The target is a DUF86 domain-containing protein from Epsilonproteobacteria, possibly a single domain of it.

Target sequence: MECIMNNTLFEMIRLYKEIEKSACIDFEDLRKKNLDEKFFEDYNNIRIVNSFLFNFSKLQDKIGSKLFKKFLYELQEIDSFEVSMIEILNILEKLNILQIDEWQRLREIRNILAHEYTYDLNERIENIQIAMEGFTFLQKILNRIEKKANETLKR

Starting minibinder sequence: SEDEDWMILEILFAIRHALREMLREIDADGDDDDDAARAILRALLRVAKSAFQEVVRRMRRRSDDD

Folding the sequences together gives this model.
């Protein structure tokens, strides 16, 4: 049981780090560019933005809906997957994985981005910029989970 | 601090979103008597955009200083 559960957690971390790597390639490309009207005239830039936003949303969803509970279960911090998200976040904060307010702001941003259909240039730029800043917090959270899992669950 | 910048950025993002939704509702009504409201909302959007970009610049510089 313990080996199977640990392998599943570490496989989940590995898979989500692959999503993170894909988003990171796009993130670094976007960091080098000026986000202006000319940026959106190049179709390759639109492809990079779409790839980045897709992986950002996917990563945030997978971390929040799957990884948090699996991580805490393997650390024996929770006994059931029916624990509320608020309780999960409180435990994660005590473990220095995240700050609850940071995570809640990420959720609000993702909800706004998921419901936006926009042709306004300034709105598109701001959506990309806020997602880029949010991505850095997702990277930190994923890395802290990986580090804690390695320290606690490996010899 | 990075936490304060992130909080400010999210607040400005949410305010910007709300102001744009208000403008869309006014434009959907098509009432010309709303010109003053449109002008005020656009001015608030310009201020919010400027503040948002300043925070982004500040967060970028902090990331680059290491």
């Amino acid at each position: 049981m313990e080996c199977i559960m640990n392998n599943t957690l570490f496989e989940m971390i590995r898979l989500y780090k692959e999503i993170e790597k894909s988003a990171c390639i796009d993130f670094e490309d976007l960091r080098k560019k000026n986000l202006d009207e000319k940026f959106f005239e190049d179709y390759n830039n639109i492809r990079i933005v779409n790839s980045f936003l897709f992986n950002f949303s996917k990563l945030q969803d997978k971390i929040g809906s799957k990884l948090f509970k699996k991580f805490l279960y393997e650390l024996q911090e929770i006994d059931s997957f029916e624990v509320s998200m608020i309780e999960i976040l409180n435990i994660l904060e005590k473990l220095n994985i995240l700050q609850i307010d940071e995570w809640q702001r990420l959720r609000e941003i993702r909800n706004i981005l998921a419901h936006e259909y926009t042709y306004d240039l300034n709105e598109r730029i701001e959506n990309i910029q806020i997602a880029m800043e949010g991505f850095t917090f997702l990277q930190k959270i994923l890395n802290r989970i990986e580090k804690k899992a390695n320290e606690t669950l490996k010899r | 601090s990075e936490d304060e910048d992130w909080m400010i950025l999210e607040i400005l993002f949410a305010i910007r979103h709300a102001l744009r939704e208000m403008l869309r509702e006014i434009d959907a009504d098509g009432d010309d008597d709303d010109d003053a409201a449109r002008a005020i909302l656009r001015a608030l959007l310009r201020v919010a955009k400027s503040a948002f970009q300043e925070v982004v610049r500040r967060m970028r510089r902090r990331s680059d200083d290491d």

All structures and binding outcomes here are computational predictions, and none has been measured in an experiment.

## Candidate 1

With Glu2Met, Trp6Met and Phe52Asn, the binder ranks far lower than the starting design, and no reliable pose emerges. Originally, its Glu2 forms a salt bridge with target Lys140, Trp6 rests against a patch including target Leu106, Ile109, Ile130 and Phe137, and Phe52 covers target Glu126, Gln129 and Ile130. Losing both aromatic side chains probably removes much nonpolar contact, although the three effects cannot be separated.

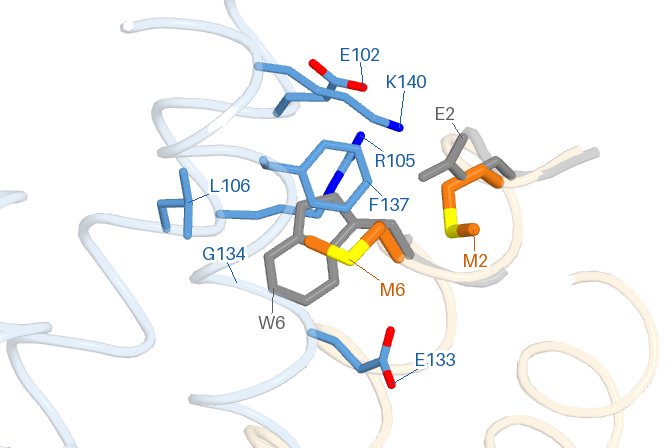
Trp6Met and Glu2Met laid onto the earlier pose near target Leu106, Phe137 and Lys140, with old side chains gray, new ones orange and target residues blue. Here and below, any dashes link polar atoms that lie close in one sampled model; only those that persist from model to model count as bonds in the text.

## Candidate 2

Asp3Glu, Glu10Met and Arg60Ile are predicted to impair binding, and the pose is uncertain. Binder position 3 stays negative, having started close to target Glu102. Position 10, which lay against target Arg105 and Ile109, loses its charge, while Arg60 had no consistent partner. These contacts do not reveal the cause.

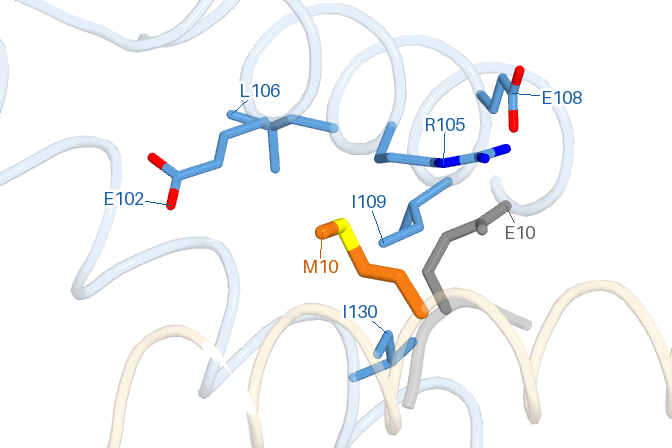
Glu10Met with target Arg105, Glu108 and Ile109.

## Candidate 3

Asp3Ser alone ranks higher and becomes the best design so far. The aspartate, near the start of the binder's first helix, sat beside the like charge of target Glu102. Serine instead hydrogen-bonds to target Gln99 and Glu102, and binder Trp6 gains a hydrogen bond to the Glu102 backbone. A neutral hydroxyl apparently turns repulsion into attraction.

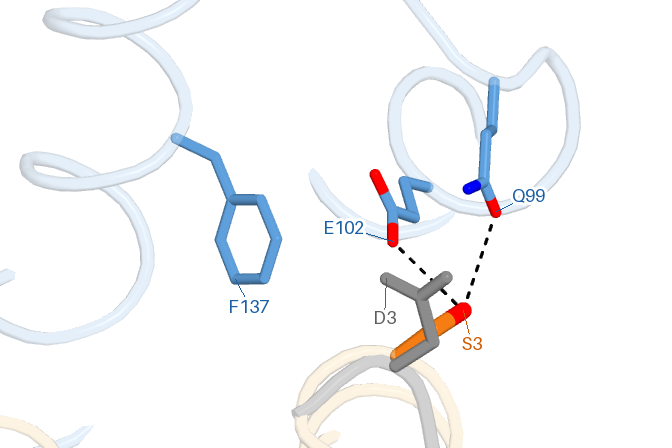
Asp3Ser with target Gln99 and Glu102.

## Candidate 4

Arg24Pro, Phe52Leu and Asp64Pro rank far lower than the best design so far and cannot be placed with confidence. The prolines remove salt bridges from binder Arg24 to target Glu123 and from binder Asp64 to target Arg31. Proline also lacks the backbone hydrogen a helix needs, so both helices may suffer. Leucine's own effect remains unknown.

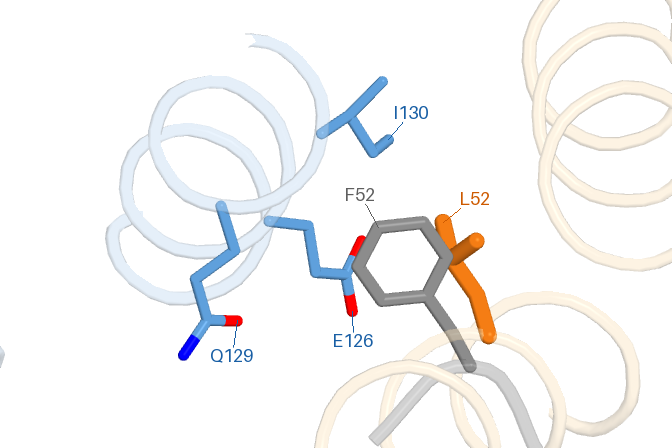
Phe52Leu with target Glu126, Gln129 and Ile130.

## Candidate 5

Arg20His with Lys49Thr leaves the ranking about unchanged, and neither is kept. Binder His20 still touches target Asp120 and Glu123, but without arginine's salt bridges. On the second helix, Thr49 hydrogen-bonds to target Glu126, whereas the lysine bonded to target Asn122. One change may offset the other.

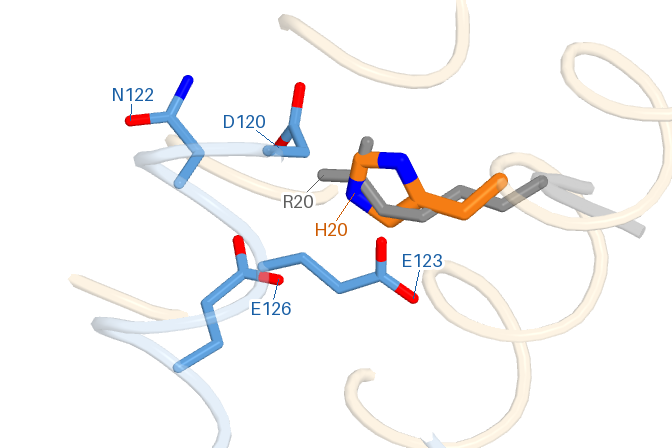
Arg20His with target Asp120 and Glu123.

## Candidate 6

Phe52Gln, on its own, is predicted to impair binding severely, leaving no dependable pose. The binder's phenylalanine lay across target Ile130, Glu126 and Gln129. Even polar residues have nonpolar stems that a ring can cover, and flexible, polar glutamine is probably a poor substitute for that flat surface.

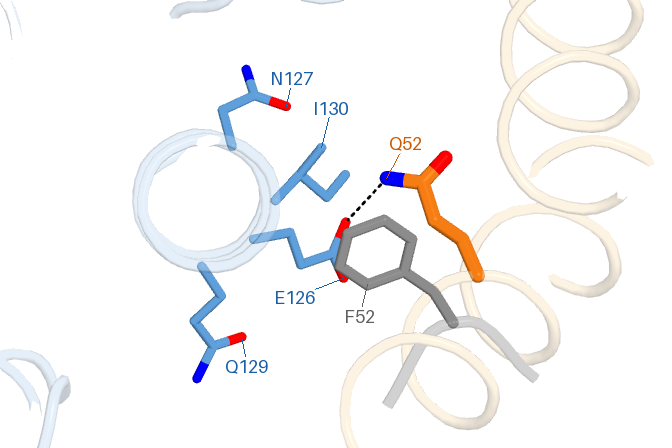
Phe52Gln with target Glu126, Gln129 and Ile130.

## Candidate 7

The pair Ile11Ser and Val56Tyr ranks far higher, and both are carried forward. Binder Ile11 had no lasting contact, while Ser11 hydrogen-bonds to target Arg105, as does the backbone of binder Met7. On the second helix, valine reached only target Gln129, but the larger Tyr56 extends to Glu133 too. Some contacts elsewhere come and go, and either mutation or both could account for the gain.

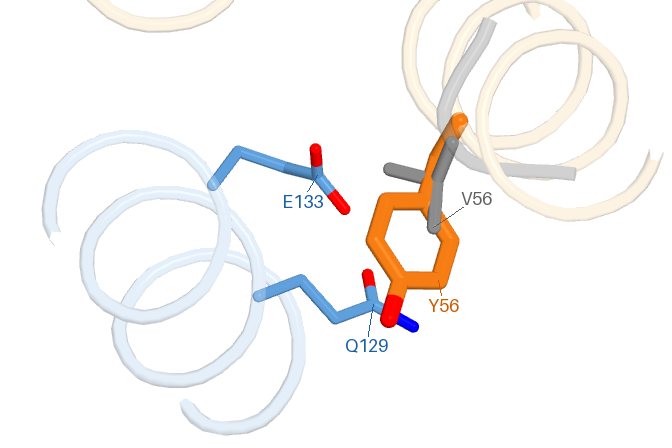
Val56Tyr with target Gln129 and Glu133.

## Candidate 8

Met7Ala, Phe13Tyr and Ala14Ser together are predicted to improve binding, giving a new best design so far. Binder Tyr13 keeps the ring's contacts with target Ile109, Ile112 and Ile130, trades Leu113 for Glu126, and adds a hydrogen bond to Asn127. Ala7 preserves methionine's contacts with target Arg105, and position 14 still only grazes the target. The tyrosine hydroxyl is a plausible, unproven source of the gain, which comes despite binder Arg16 losing salt bridges.

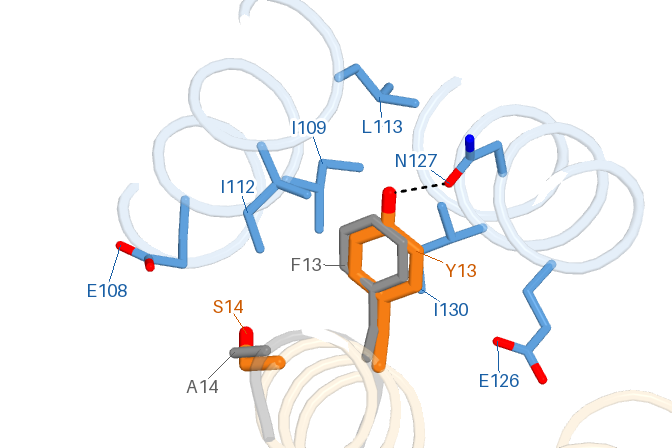
Phe13Tyr and Ala14Ser with target Glu108, Ile109, Ile112, Asn127 and Ile130.

## Candidate 9

Ser3His, Ser11Thr and Lys49Arg make little difference to the ranking and are set aside. Binder His3 retains the hydrogen bonds to target Gln99 and Glu102, and Thr11 the one to target Arg105. Arg49 stays against target Asn122 without bonding to it. Positions 3 and 11 seem to accept other side chains with similar bonding ability.

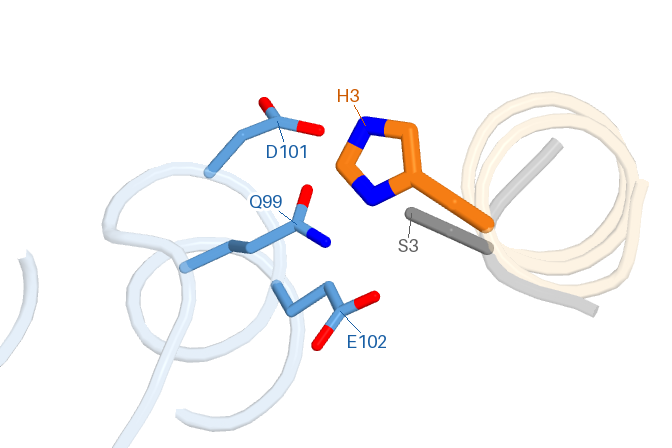
Ser3His with target Gln99 and Glu102.

## Candidate 10

Combining Arg16Ile, Phe52Trp and Tyr56Gln ranks far lower, and the binder shifts to a different pose. The original residues met target Glu126, Gln129, Ile130 and Glu133. Now Ile16 touches target Gln76, Trp52 lies against Gln76 and Leu153, and Gln56 bonds to the Thr152 backbone. Losing a salt bridge while altering both rings may spoil the original fit.

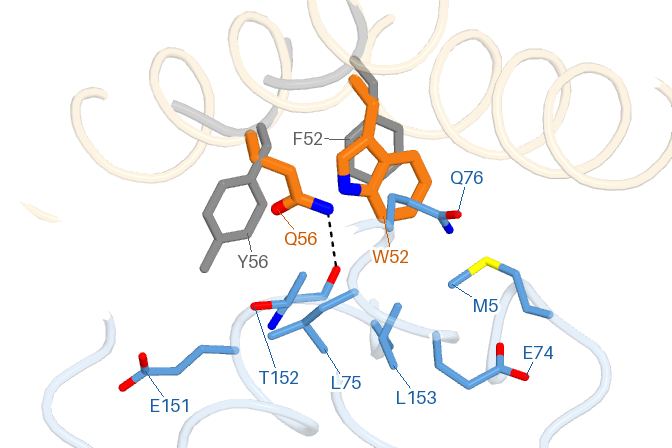
Phe52Trp and Tyr56Gln near target Gln76, Thr152 and Leu153, with the old binder laid onto the new pose.

## Candidate 11

Leu9Ala, Glu10Ile and Glu21Lys bring a large predicted impairment of binding. Binder Leu9 rested on target Ile130 and Glu133, whereas alanine hardly reaches Ile130. Ile10 touches target Arg105, Ile109 and Ile130 but cannot keep glutamate's salt bridge to Arg105. Lys21 removes a like charge near target Glu116 without finding a partner. Binder Trp6 and Tyr13 also lose contacts, suggesting a loosened first helix.

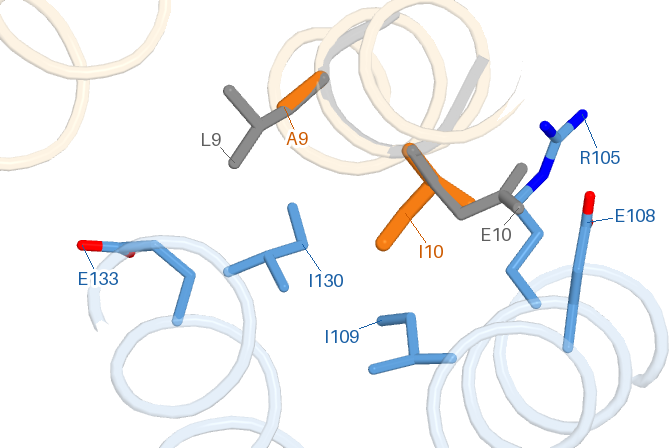
Glu10Ile and Leu9Ala with target Arg105, Ile109, Ile130 and Glu133.

## Candidate 12

Arg20His, this time alone, ranks lower. Binder Arg20 now forms salt bridges with target Asp120, Glu123 and Glu126, while the shorter, mostly neutral histidine contacts only Glu123, with a hydrogen bond. This acidic cluster seems to favor a long, positive side chain. In candidate 5, Lys49Thr or the different surroundings may have hidden the cost.

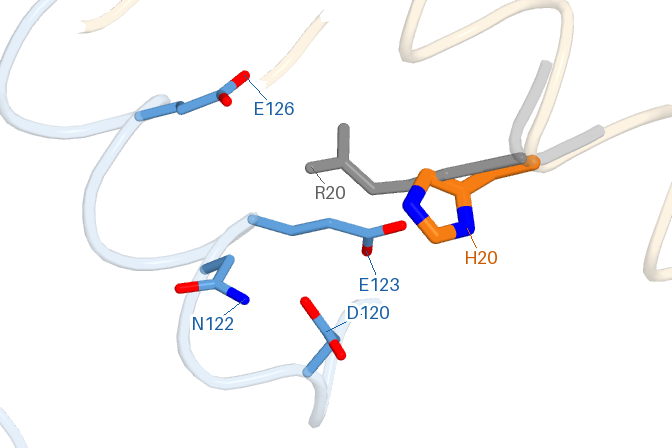
Arg20His with target Asp120, Glu123 and Glu126.

## Candidate 13

With Glu2His, Phe52Tyr and Met59Asn, the design ranks far lower and has no trustworthy pose. The mutations remove binder Glu2's salt bridge to target Lys140, add a hydroxyl to the ring covering target Ile130, and shorten the side chain that lay against target Glu133. Tyrosine may fit poorly here, but either companion could be responsible.

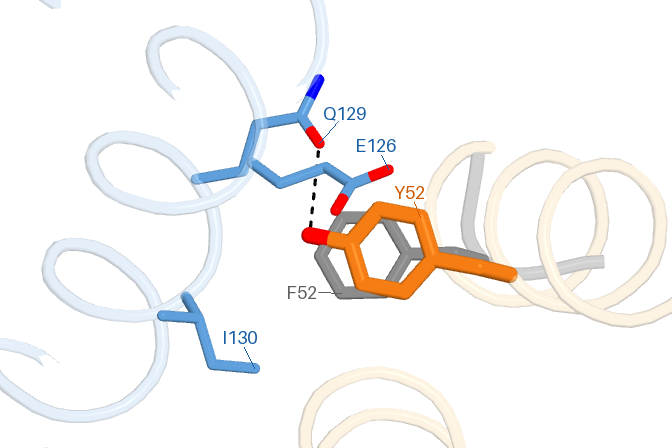
Phe52Tyr with target Glu126, Gln129 and Ile130.

## Candidate 14

Tyr13Val and Arg16Gln are predicted to impair binding greatly. Binder Val13 reaches only target Ile112 and Ile130, giving up Ile109, Glu126 and the hydrogen bond to Asn127. Gln16 replaces the salt bridge to target Glu126 with a hydrogen bond. Binder Ser3 and Trp6 lose hydrogen bonds too, so the missing ring may unsettle the whole helix.

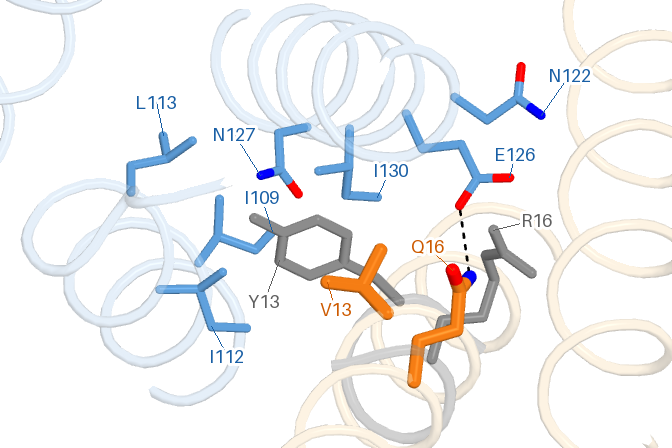
Tyr13Val and Arg16Gln with target Ile109, Ile112, Glu126, Asn127 and Ile130.

## Candidate 15

Glu10Thr, Arg16Met and Lys49Arg rank higher, and all are carried forward. Binder Thr10 swaps the salt bridge to target Arg105 for a hydrogen bond, stays on Ile109 and no longer brings a negative charge against Glu108. Met16 touches target Glu126 without a salt bridge, and Arg49 spans Asn122 and Glu126. Relieved repulsion may help, though no mutation is isolated. Charge is evidently dispensable at positions 10 and 16 in this combination.

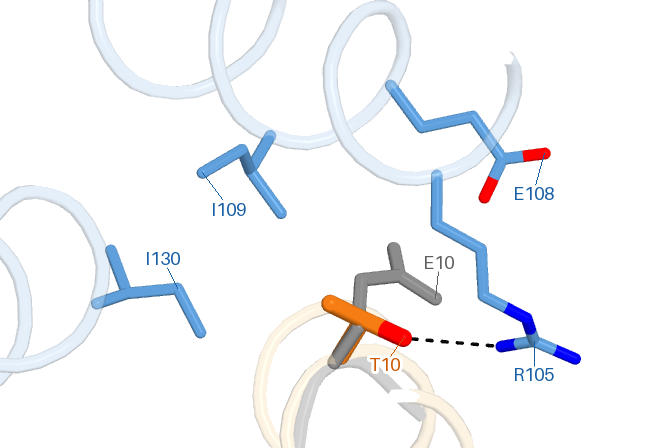
Glu10Thr with target Arg105, Glu108 and Ile109.

## Candidate 16

Trp6Asp with Arg60Asn ranks far lower. Of tryptophan's broad contact patch, binder Asp6 retains only target Phe137, and it puts a negative charge near target Glu133. Asn60 reduces a salt bridge with Glu133 to a hydrogen bond, while removing a like charge near target Arg31. Binder Ser3 also loses its hydrogen bonds. The lost tryptophan is the likelier cause.

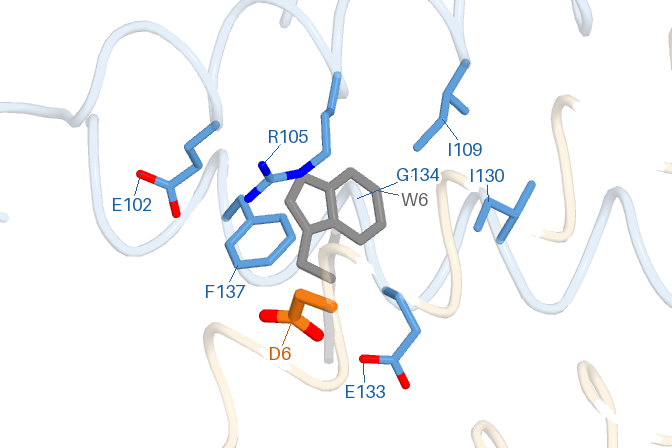
Trp6Asp with target Glu102, Ile109, Ile130, Glu133 and Phe137.

## Candidate 17

For Glu2Phe, Phe52Lys and Tyr56Ser, predicted binding is greatly impaired. Binder Phe2 touches target Glu102 and Phe137 but forfeits the salt bridge to Lys140. Lys52 meets target Glu126 and Gln129 yet leaves Ile130, and Ser56 makes no stable contact. Without its two rings, the second helix probably has too little surface against the target.

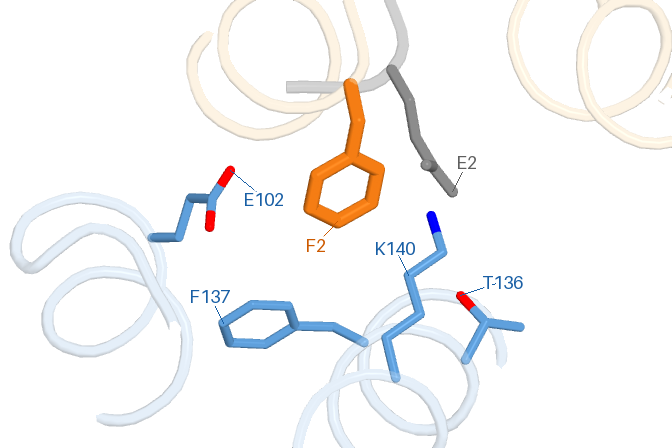
Glu2Phe with target Glu102, Phe137 and Lys140.

## What the predictions favor

The best design overall is candidate 15, which ranks far higher than the start and has a confidently predicted interface. It carries Asp3Ser, Met7Ala, Glu10Thr, Ile11Ser, Phe13Tyr, Ala14Ser, Arg16Met, Lys49Arg and Val56Tyr.

Final sequence: SESEDWAILTSLYSIMHALREMLREIDADGDDDDDAARAILRALLRVARSAFQEVYRRMRRRSDDD

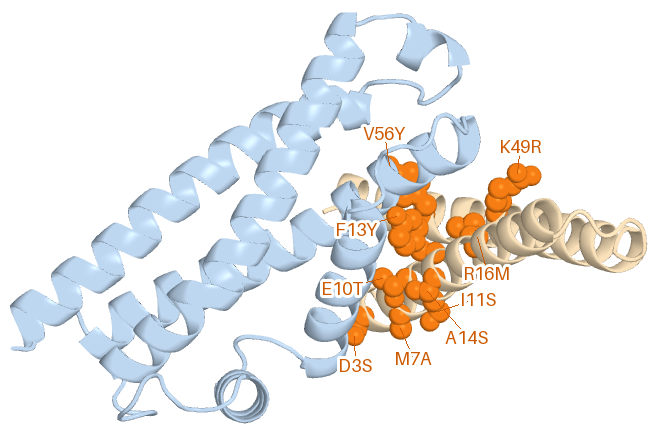
The final complex, with the target pale blue, the binder pale orange and side chains that differ from the start as orange spheres.

The predictions favor an aromatic core spread over both binder helices. Trp6 covers the target's patch around Leu106, Ile109 and Phe137, and Tyr13 lies among its isoleucines while bonding to Asn127. Phe52, helped by Leu9, covers target Ile130, and Tyr56 reaches target Gln129 and Glu133. Every candidate replacing Phe52 ranks far lower, although only glutamine was tried alone.

Around this core, the predictions favor neutral hydrogen-bonding side chains: serine at binder position 3 for target Gln99 and Glu102, and hydroxyls at 10 and 11 for target Arg105. Binder Arg20 suits the acidic cluster of target Asp120, Glu123 and Glu126. Binder Glu2, Arg24, Arg60 and Asp64 supply further modelled salt bridges, whose individual worth is untested.

The predictions argue against shrinking the aromatic residues, placing a negative charge beside target Glu102, or taking the positive charge from binder position 20. Prolines within the helices are probably best avoided too.